Designing a minibinder against ribonuclease VapC

How does a binder cover a patch of hydrophobic side chains while also satisfying the carboxylates and amides around it? That was the problem posed by a mostly helical site on ribonuclease VapC from Thiomonas arsenitoxydans.

The target sequence: MVDSSAWLEYFADGPSAEHFAPIIEKPEALLVPTITLFEVFKRVAVQRDENDAIACVAVMQQGEVVPIDAARALQAAKLSLKHRLPTADSLIYATAQQAGAELWTQNADFEGLPGVRHFSKARI

The starting design, a 65-residue minibinder: SARRTIRIFKILADNMPMTPANRRELRSALAQYRRAVAAGDRAAMERNYQQMDGVVREVFDRLHQ

Co-folded model of the target and the binder:
């Protein structure tokens, strides 16, 4: 599983894209929380255009899209309080924890949390 | 930018549910896009990008309706 930071890095072909390419380019094995669809679509539509955003979320939807139900929302709220996570990050982390999936990210908010593989942003 | 485009549309061509005709059209446009990149032919790059984008948008709209 990857977070929105990893998706955005991959789609921008950024300096760290190669860290996430091996997992993203096998999308059938990915879990995709619905909140990451929201975040990626919005960011790409603003930075580029809506057609680009459609292509990006179409790629993401080749994974298993995981909706947010009441149980997951409440679990995310508890993780947000415990780890001082922003709302979207807590929903992503709760989804990973529920599935027993490792979370790959370059977002420093997740650094040091159980079940997280954190990658530092590449330097120029 | 060409590398980004190739990565995105390759994943879609390989994985996105679509008709055999749509998949054939997408794969053909991607192959032409790769050749245009290698030749430095910007007009052909733009034509094939628009064709890939149109196929994906059509398929995406169908899957969400």
């Amino acid at each position: 599983m990857v977070d929105s930071s990893a998706w955005l890095e991959y789609f921008a072909d950024g300096p760290s894209a190669e860290h996430f390419a091996p997992i993203i380019e096998k999308p059938e094995a990915l879990l995709v929380p619905t909140i990451t669809l929201f975040e990626v679509f919005k960011r790409v539509a603003v930075q580029r255009d809506e057609n680009d955003a459609i292509a990006c979320v179409a790629v993401m939807q080749q994974g298993e899209v995981v909706p947010i139900d009441a149980a997951r929302a409440l679990q995310a709220a508890k993780l947000s309080l415990k780890h001082r996570l922003p709302t979207a990050d807590s929903l992503i982390y709760a989804t990973a924890q529920q599935a027993g999936a490792e979370l790959w990210t370059q977002n420093a908010d997740f650094e040091g949390l159980p079940g997280v593989r954190h990658f530092s942003k590449a330097r120029i | 930018s060409a590398r980004r485009t190739i990565r995105i549309f390759k994943i879609l061509a390989d994985n996105m549910p679509m008709t055999p005709a749509n998949r054939r059209e997408l794969r053909s446009a991607l192959a032409q896009y790769r050749r245009a990149v290698a030749a430095g032919d910007r007009a052909a790059m733009e034509r094939n990008y628009q064709q890939m984008d149109g196929v994906v948008r059509e398929v995406f709209d169908r899957l969400h309706q």

The binder met this site mainly through helices 1 and 3. Each edit was made on the template, meaning the best design up to that point, which at first was the starting design. All structures were computer models, and all binding effects were predicted from them rather than measured. Target residues are marked as such throughout, and the others belong to the binder.

1. Next to the template, the R7W design was predicted to bind far worse. R7, on helix 1, had rested against target Y10 and formed salt bridges with target D13, E18 and E25. With tryptophan, the binder could not be placed reliably, so there were no new contacts to explain the loss. The template kept its arginine.

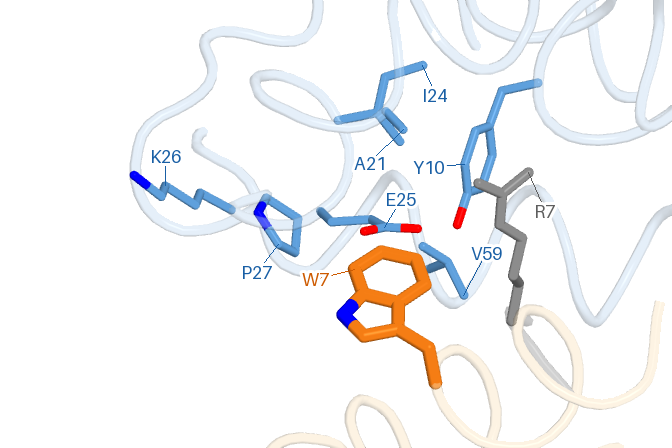
R7W is shown with the old side chain in gray, the new one in orange, and target residues including Y10, E25 and V59 in blue. Each close-up shows one of several predicted models, with close polar atoms joined by dashes; only those that persist from model to model count as bonds in the text.

2. The bottom line on R7L was much poorer predicted binding. Leucine lay against target Y10 and E25 but could form no salt bridges, and the binder shifted. R3 traded target D13 for target E25, I8 left target F11, and L12 left target A58. New contacts from S1 and I11 apparently did not compensate, and the edit was dropped.

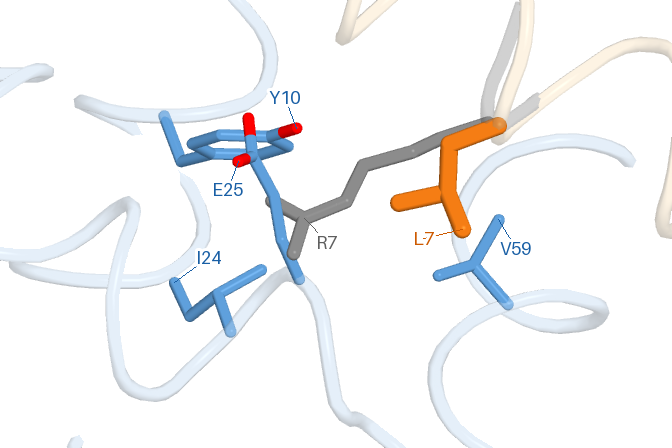
R7L is shown near target Y10, I24, E25 and V59, with the old binder laid onto the new pose.

3. For the I11L design, modelled binding deteriorated. At this helix 1 position, leucine touched target Y10, E25 and V59, just as isoleucine had, while on helix 3, D53 lost its packing against target N51. Isoleucine's branching may have fitted better, but the contacts did not settle the matter. I11 stayed.

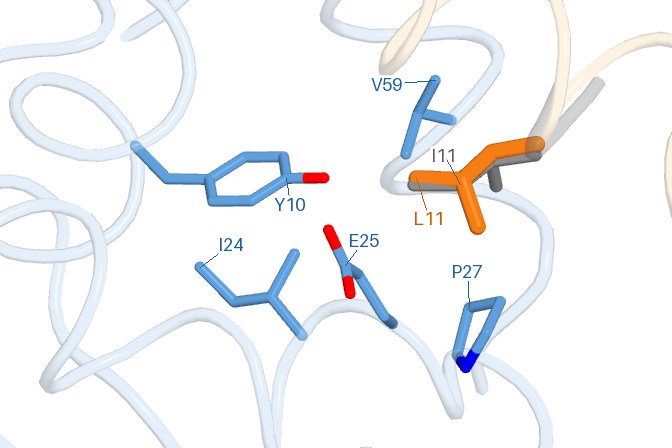
I11L is shown beside target Y10, E25, P27 and V59.

4. With I8F, the computed binding outlook was strongly negative. I8, on helix 1, had sat against target F11 and A55, and the phenylalanine design gave no trustworthy arrangement of the complex. A rigid ring may have been hard to accommodate there. The template was unchanged.

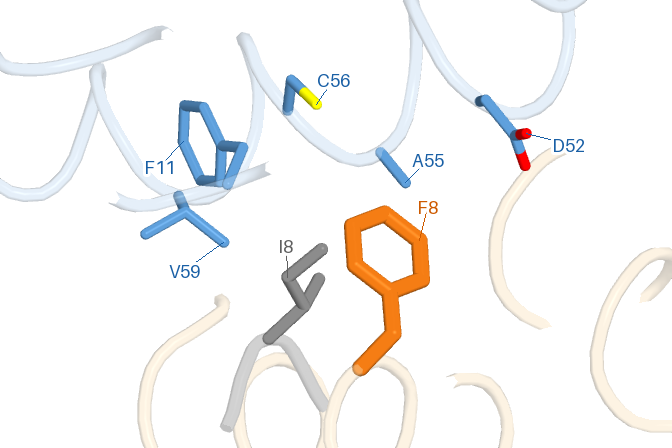
I8F is shown among target F11, A55, C56 and V59.

5. Carrying R7N, the binder was expected to attach about as firmly as the template. Arginine's salt bridges and its contact with target Y10 gave way to a hydrogen bond with target E25. Notice what that suggested: position 7 could do without a positive charge if it offered a compact polar group to its acidic surroundings. With no clear gain, the edit was not kept.

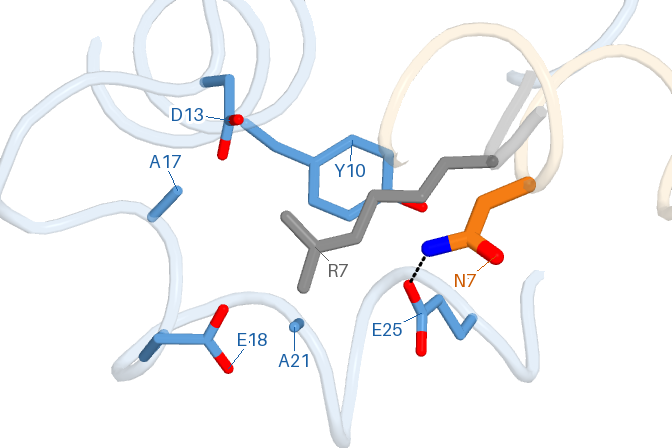
R7N is shown with target Y10, D13, E18 and E25.

6. Compared with the template, the R57N design was predicted to bind about equally well. R57, on helix 3, had hydrogen-bonded to target N51. Asparagine bonded to that residue's backbone and packed against target N51 and I54, so one polar contact seemed to stand in for another. R57 remained.

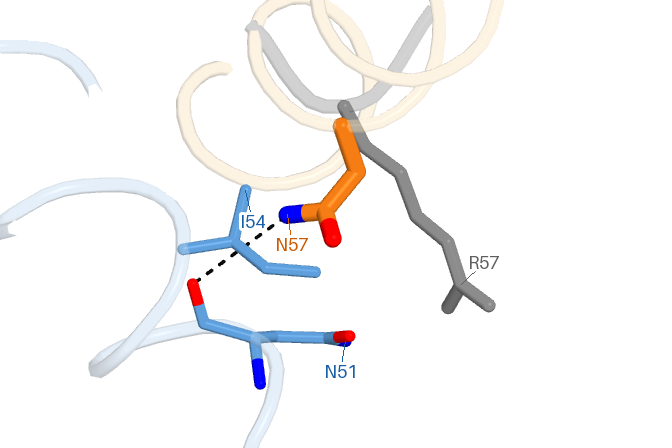
R57N is shown next to target N51 and I54.

7. For L12W, the prediction came down to much poorer binding. L12, on helix 1, had covered target A58 and V59. No dependable placement emerged with tryptophan, so it was only an inference that the indole was too large for this close approach between helices. The template retained leucine.

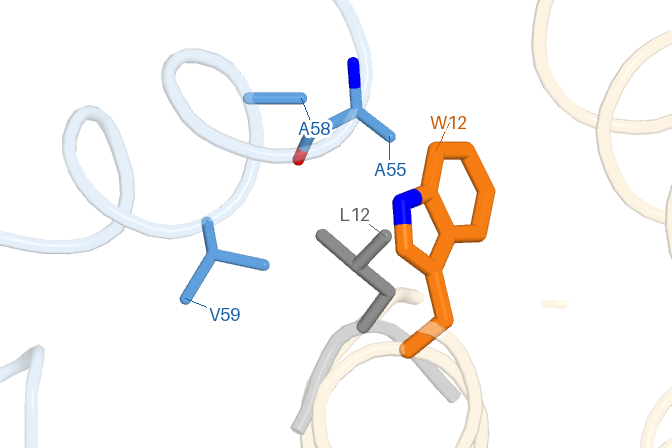
L12W is shown with target A55, A58 and V59.

8. In the R7Y design, predicted binding deteriorated sharply. Tyrosine leaned on target E25, without arginine's salt bridges or its contact with target Y10. The binder moved, and although S1 and I8 gained contacts, R3 exchanged target D13 and E18 for target E25, and R4 lost its packing against target F11. A largely hydrophobic side chain again seemed ill suited to this acidic edge, and it was not kept.

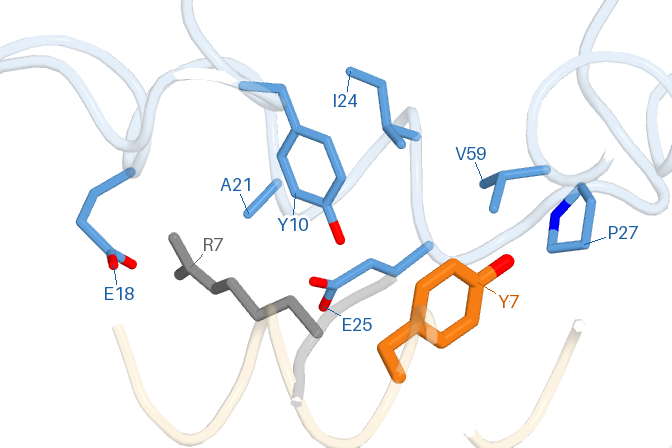
R7Y is shown near target Y10, E18, E25 and P27.

9. The modelled outlook for R4W binding was strongly negative. R4, on helix 1, had hydrogen-bonded to the backbone of target F11, packed against target F11 and R48, and formed a salt bridge with target D52. Tryptophan lay instead against target Y10, D13, A17, E18 and A21, hydrogen-bonding to the aspartate. Neither that packing nor the removal of a like charge beside target R48 appeared to repay what was lost, so R4 stayed.

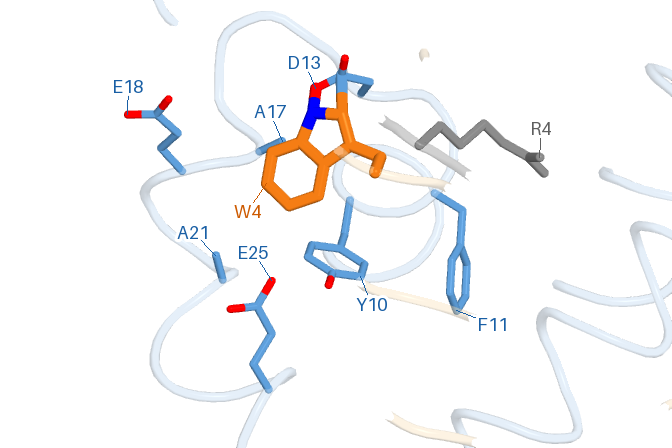
R4W is shown among target Y10, F11, D13, A17, E18 and A21.

10. With H64Y, the binder was predicted to hold on with roughly equal firmness. At the end of helix 3, histidine's hydrogen bond to target Q61 became tyrosine packing against the same residue. Elsewhere, N15 reached target P27 and D53 lost its packing against target N51. These exchanges seemed to cancel, and the template stood.

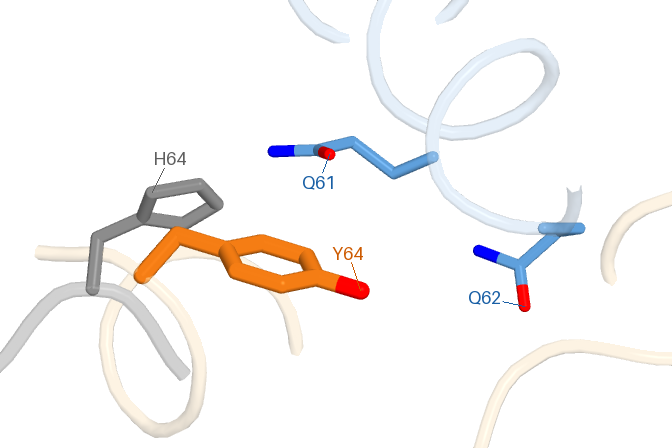
H64Y is shown beside target Q61 and Q62.

11. Set against the template, the M16S design was computed to bind worse. M16, in the loop after helix 1, had lain across target A58 and Q62, whereas serine offered only a hydrogen bond to the glutamine. N15 also lost target Q62, and R4 swapped its packing against target F11 for a hydrogen bond to target Y10. The lost packing probably outweighed the new hydrogen bonds, and methionine was retained.

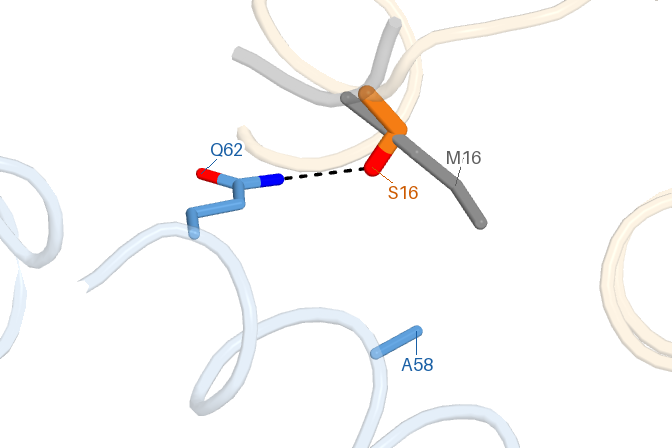
M16S is shown with target A58 and Q62.

12. The upshot of R4N was poorer predicted binding. Asparagine preserved the hydrogen bond to the backbone of target F11 and touched target F11 and D13, but no longer reached target R48 or D52. Taken with R4W, this suggested that arginine's reach and charge both helped, and that keeping the backbone bond softened the loss. The edit was dropped.

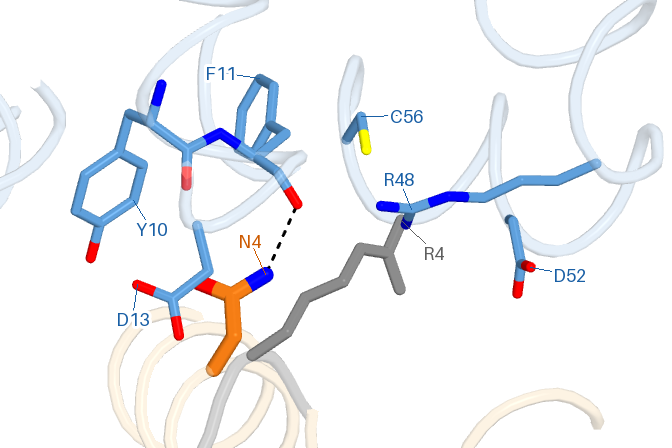
R4N is shown near target F11, D13, R48 and D52.

13. For the I8M design, modelled binding improved. Methionine kept isoleucine's contacts with target F11 and A55 and extended to target C56 and V59. I11 also gained target P27, although R3 lost its salt bridge to target D13 and R4 its packing against target F11. A flexible, unbranched chain could presumably follow this hydrophobic surface where phenylalanine's ring could not. This design became the template.

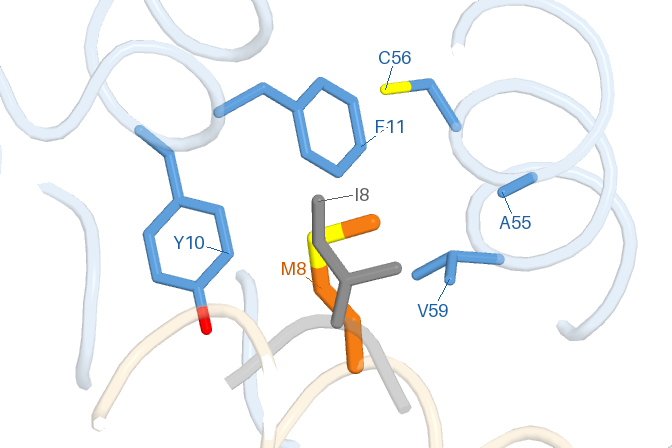
I8M is shown among target F11, A55, C56 and V59.

14. For R7W on the I8M template, the predicted binding outlook was negative. In this template's model, R7 lay against target E25 and hydrogen-bonded to its backbone. Tryptophan spread over target Y10, I24, E25, P27 and V59 but gave up that bond. Broader packing seemed a poor substitute for the polar contact, and R7 stayed.

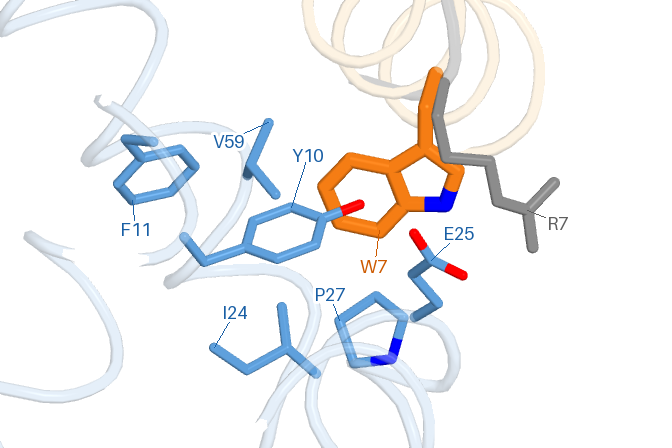
R7W is shown with target Y10, I24, E25, P27 and V59.

15. Carrying R57E, the binder was expected to attach far less firmly. Here R57 had hydrogen-bonded to target N51 and rested on target I54, while glutamate hardly reached either. Because neutral asparagine had been tolerated earlier, the likely trouble was lost contact together with a negative charge near target E50. The edit was not carried forward.

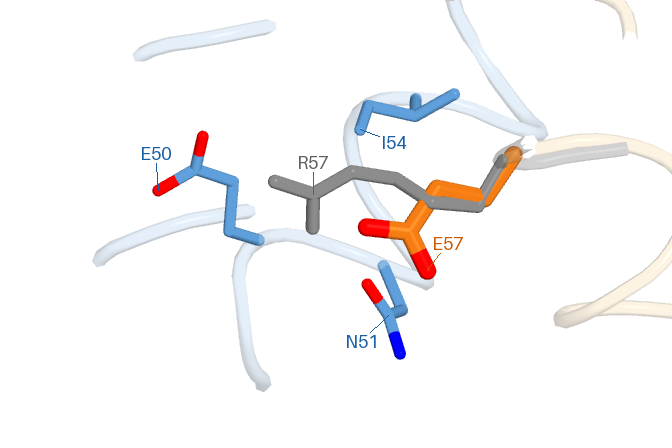
R57E is shown beside target E50, N51 and I54.

16. Next to the template, the D53L design was predicted to bind better. D53, on helix 3, had touched target N51 while holding its negative charge close to target D49 and D52. Leucine packed against target N51 and D52, plausibly relieving that repulsion. Elsewhere, I11 gained target V59 and the M16 backbone bonded to target Q62, while the binder's Y49 lost its packing against target D52. The template now carried I8M/D53L.

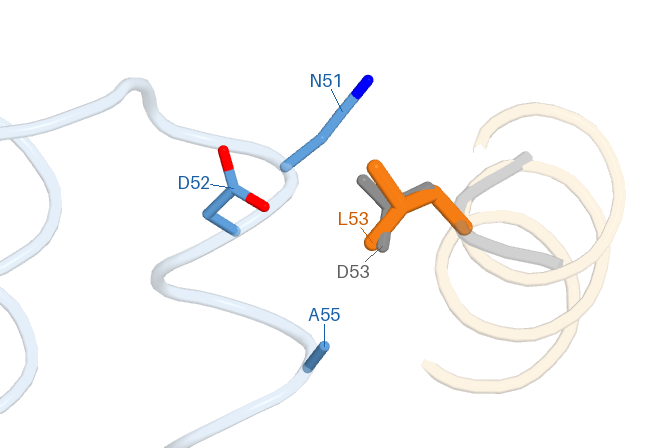
D53L is shown next to target N51, D52 and A55.

17. The bottom line on R7Y in this template was poorer computed binding. Tyrosine stayed against target E25 but replaced arginine's salt bridge with a hydrogen bond to that residue's backbone. The newly gained contacts of I11 and M16 also disappeared, hinting that the ring disturbed the seating of helix 1. Arginine was kept.

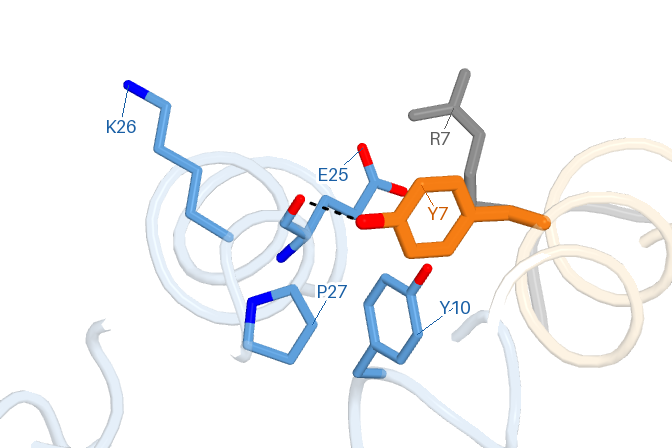
R7Y is shown with target Y10, E25, K26 and P27.

18. For the I11K design, predicted binding deteriorated greatly. Isoleucine had covered target E25, P27 and V59, and lysine kept only the proline, adding a hydrogen bond from its own backbone to target Q62. M8 also came away from target A55 and C56. A charge at the border of the hydrophobic patch probably disrupted the neighbouring packing, and the edit was dropped.

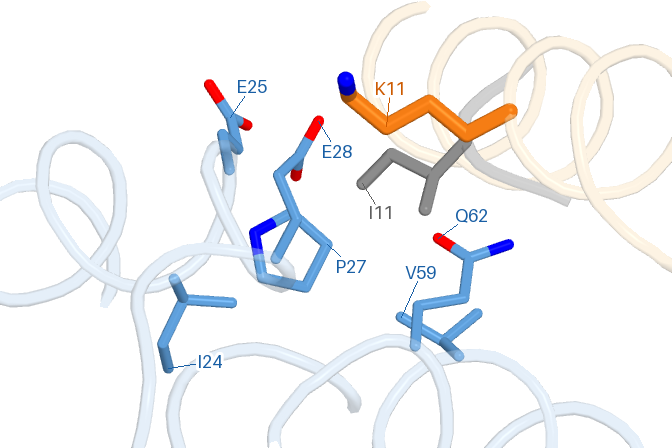
I11K is shown near target E25, P27, V59 and Q62.

The best design overall was I8M/D53L. Its interface was modelled with confidence, and it was predicted to bind far better than the starting design.

The final sequence: SARRTIRMFKILADNMPMTPANRRELRSALAQYRRAVAAGDRAAMERNYQQMLGVVREVFDRLHQ

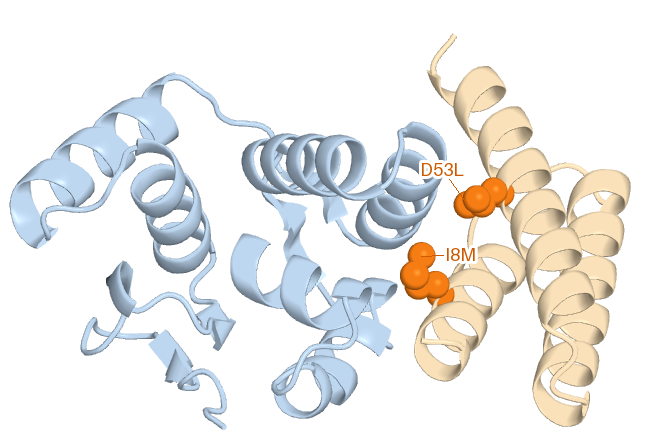
The whole final complex is shown with the target in pale blue, the binder in pale orange, and the I8M/D53L side chains as orange spheres.

So what did this target want from a binder? At the centre, the predictions favored hydrophobic side chains without rings: flexible methionine at position 8 against target F11, A55, C56 and V59, with I11, L12 and M16 continuing the cover toward target P27 and A58. They disfavored aromatic bulk at 8 or 12, lysine or even leucine at 11, and a short serine at 16.

Around that centre, they favored polar and positive groups. Arginine did best of those tried at position 4, and in the final model it paired with target D13, E18 and E25 instead of its original partner, target D52. Position 7 suited arginine or, on the starting design, asparagine, whereas leucine, tyrosine and tryptophan all lowered predicted binding.

Along helix 3, where Y49, F60 and H64 also met the target, the predictions favored uncharged leucine at 53 and a hydrogen-bonding arginine or asparagine at 57, and they tolerated tyrosine at 64. What they argued against on this helix was a carboxylate at 53 or 57, facing a target surface that was already acidic.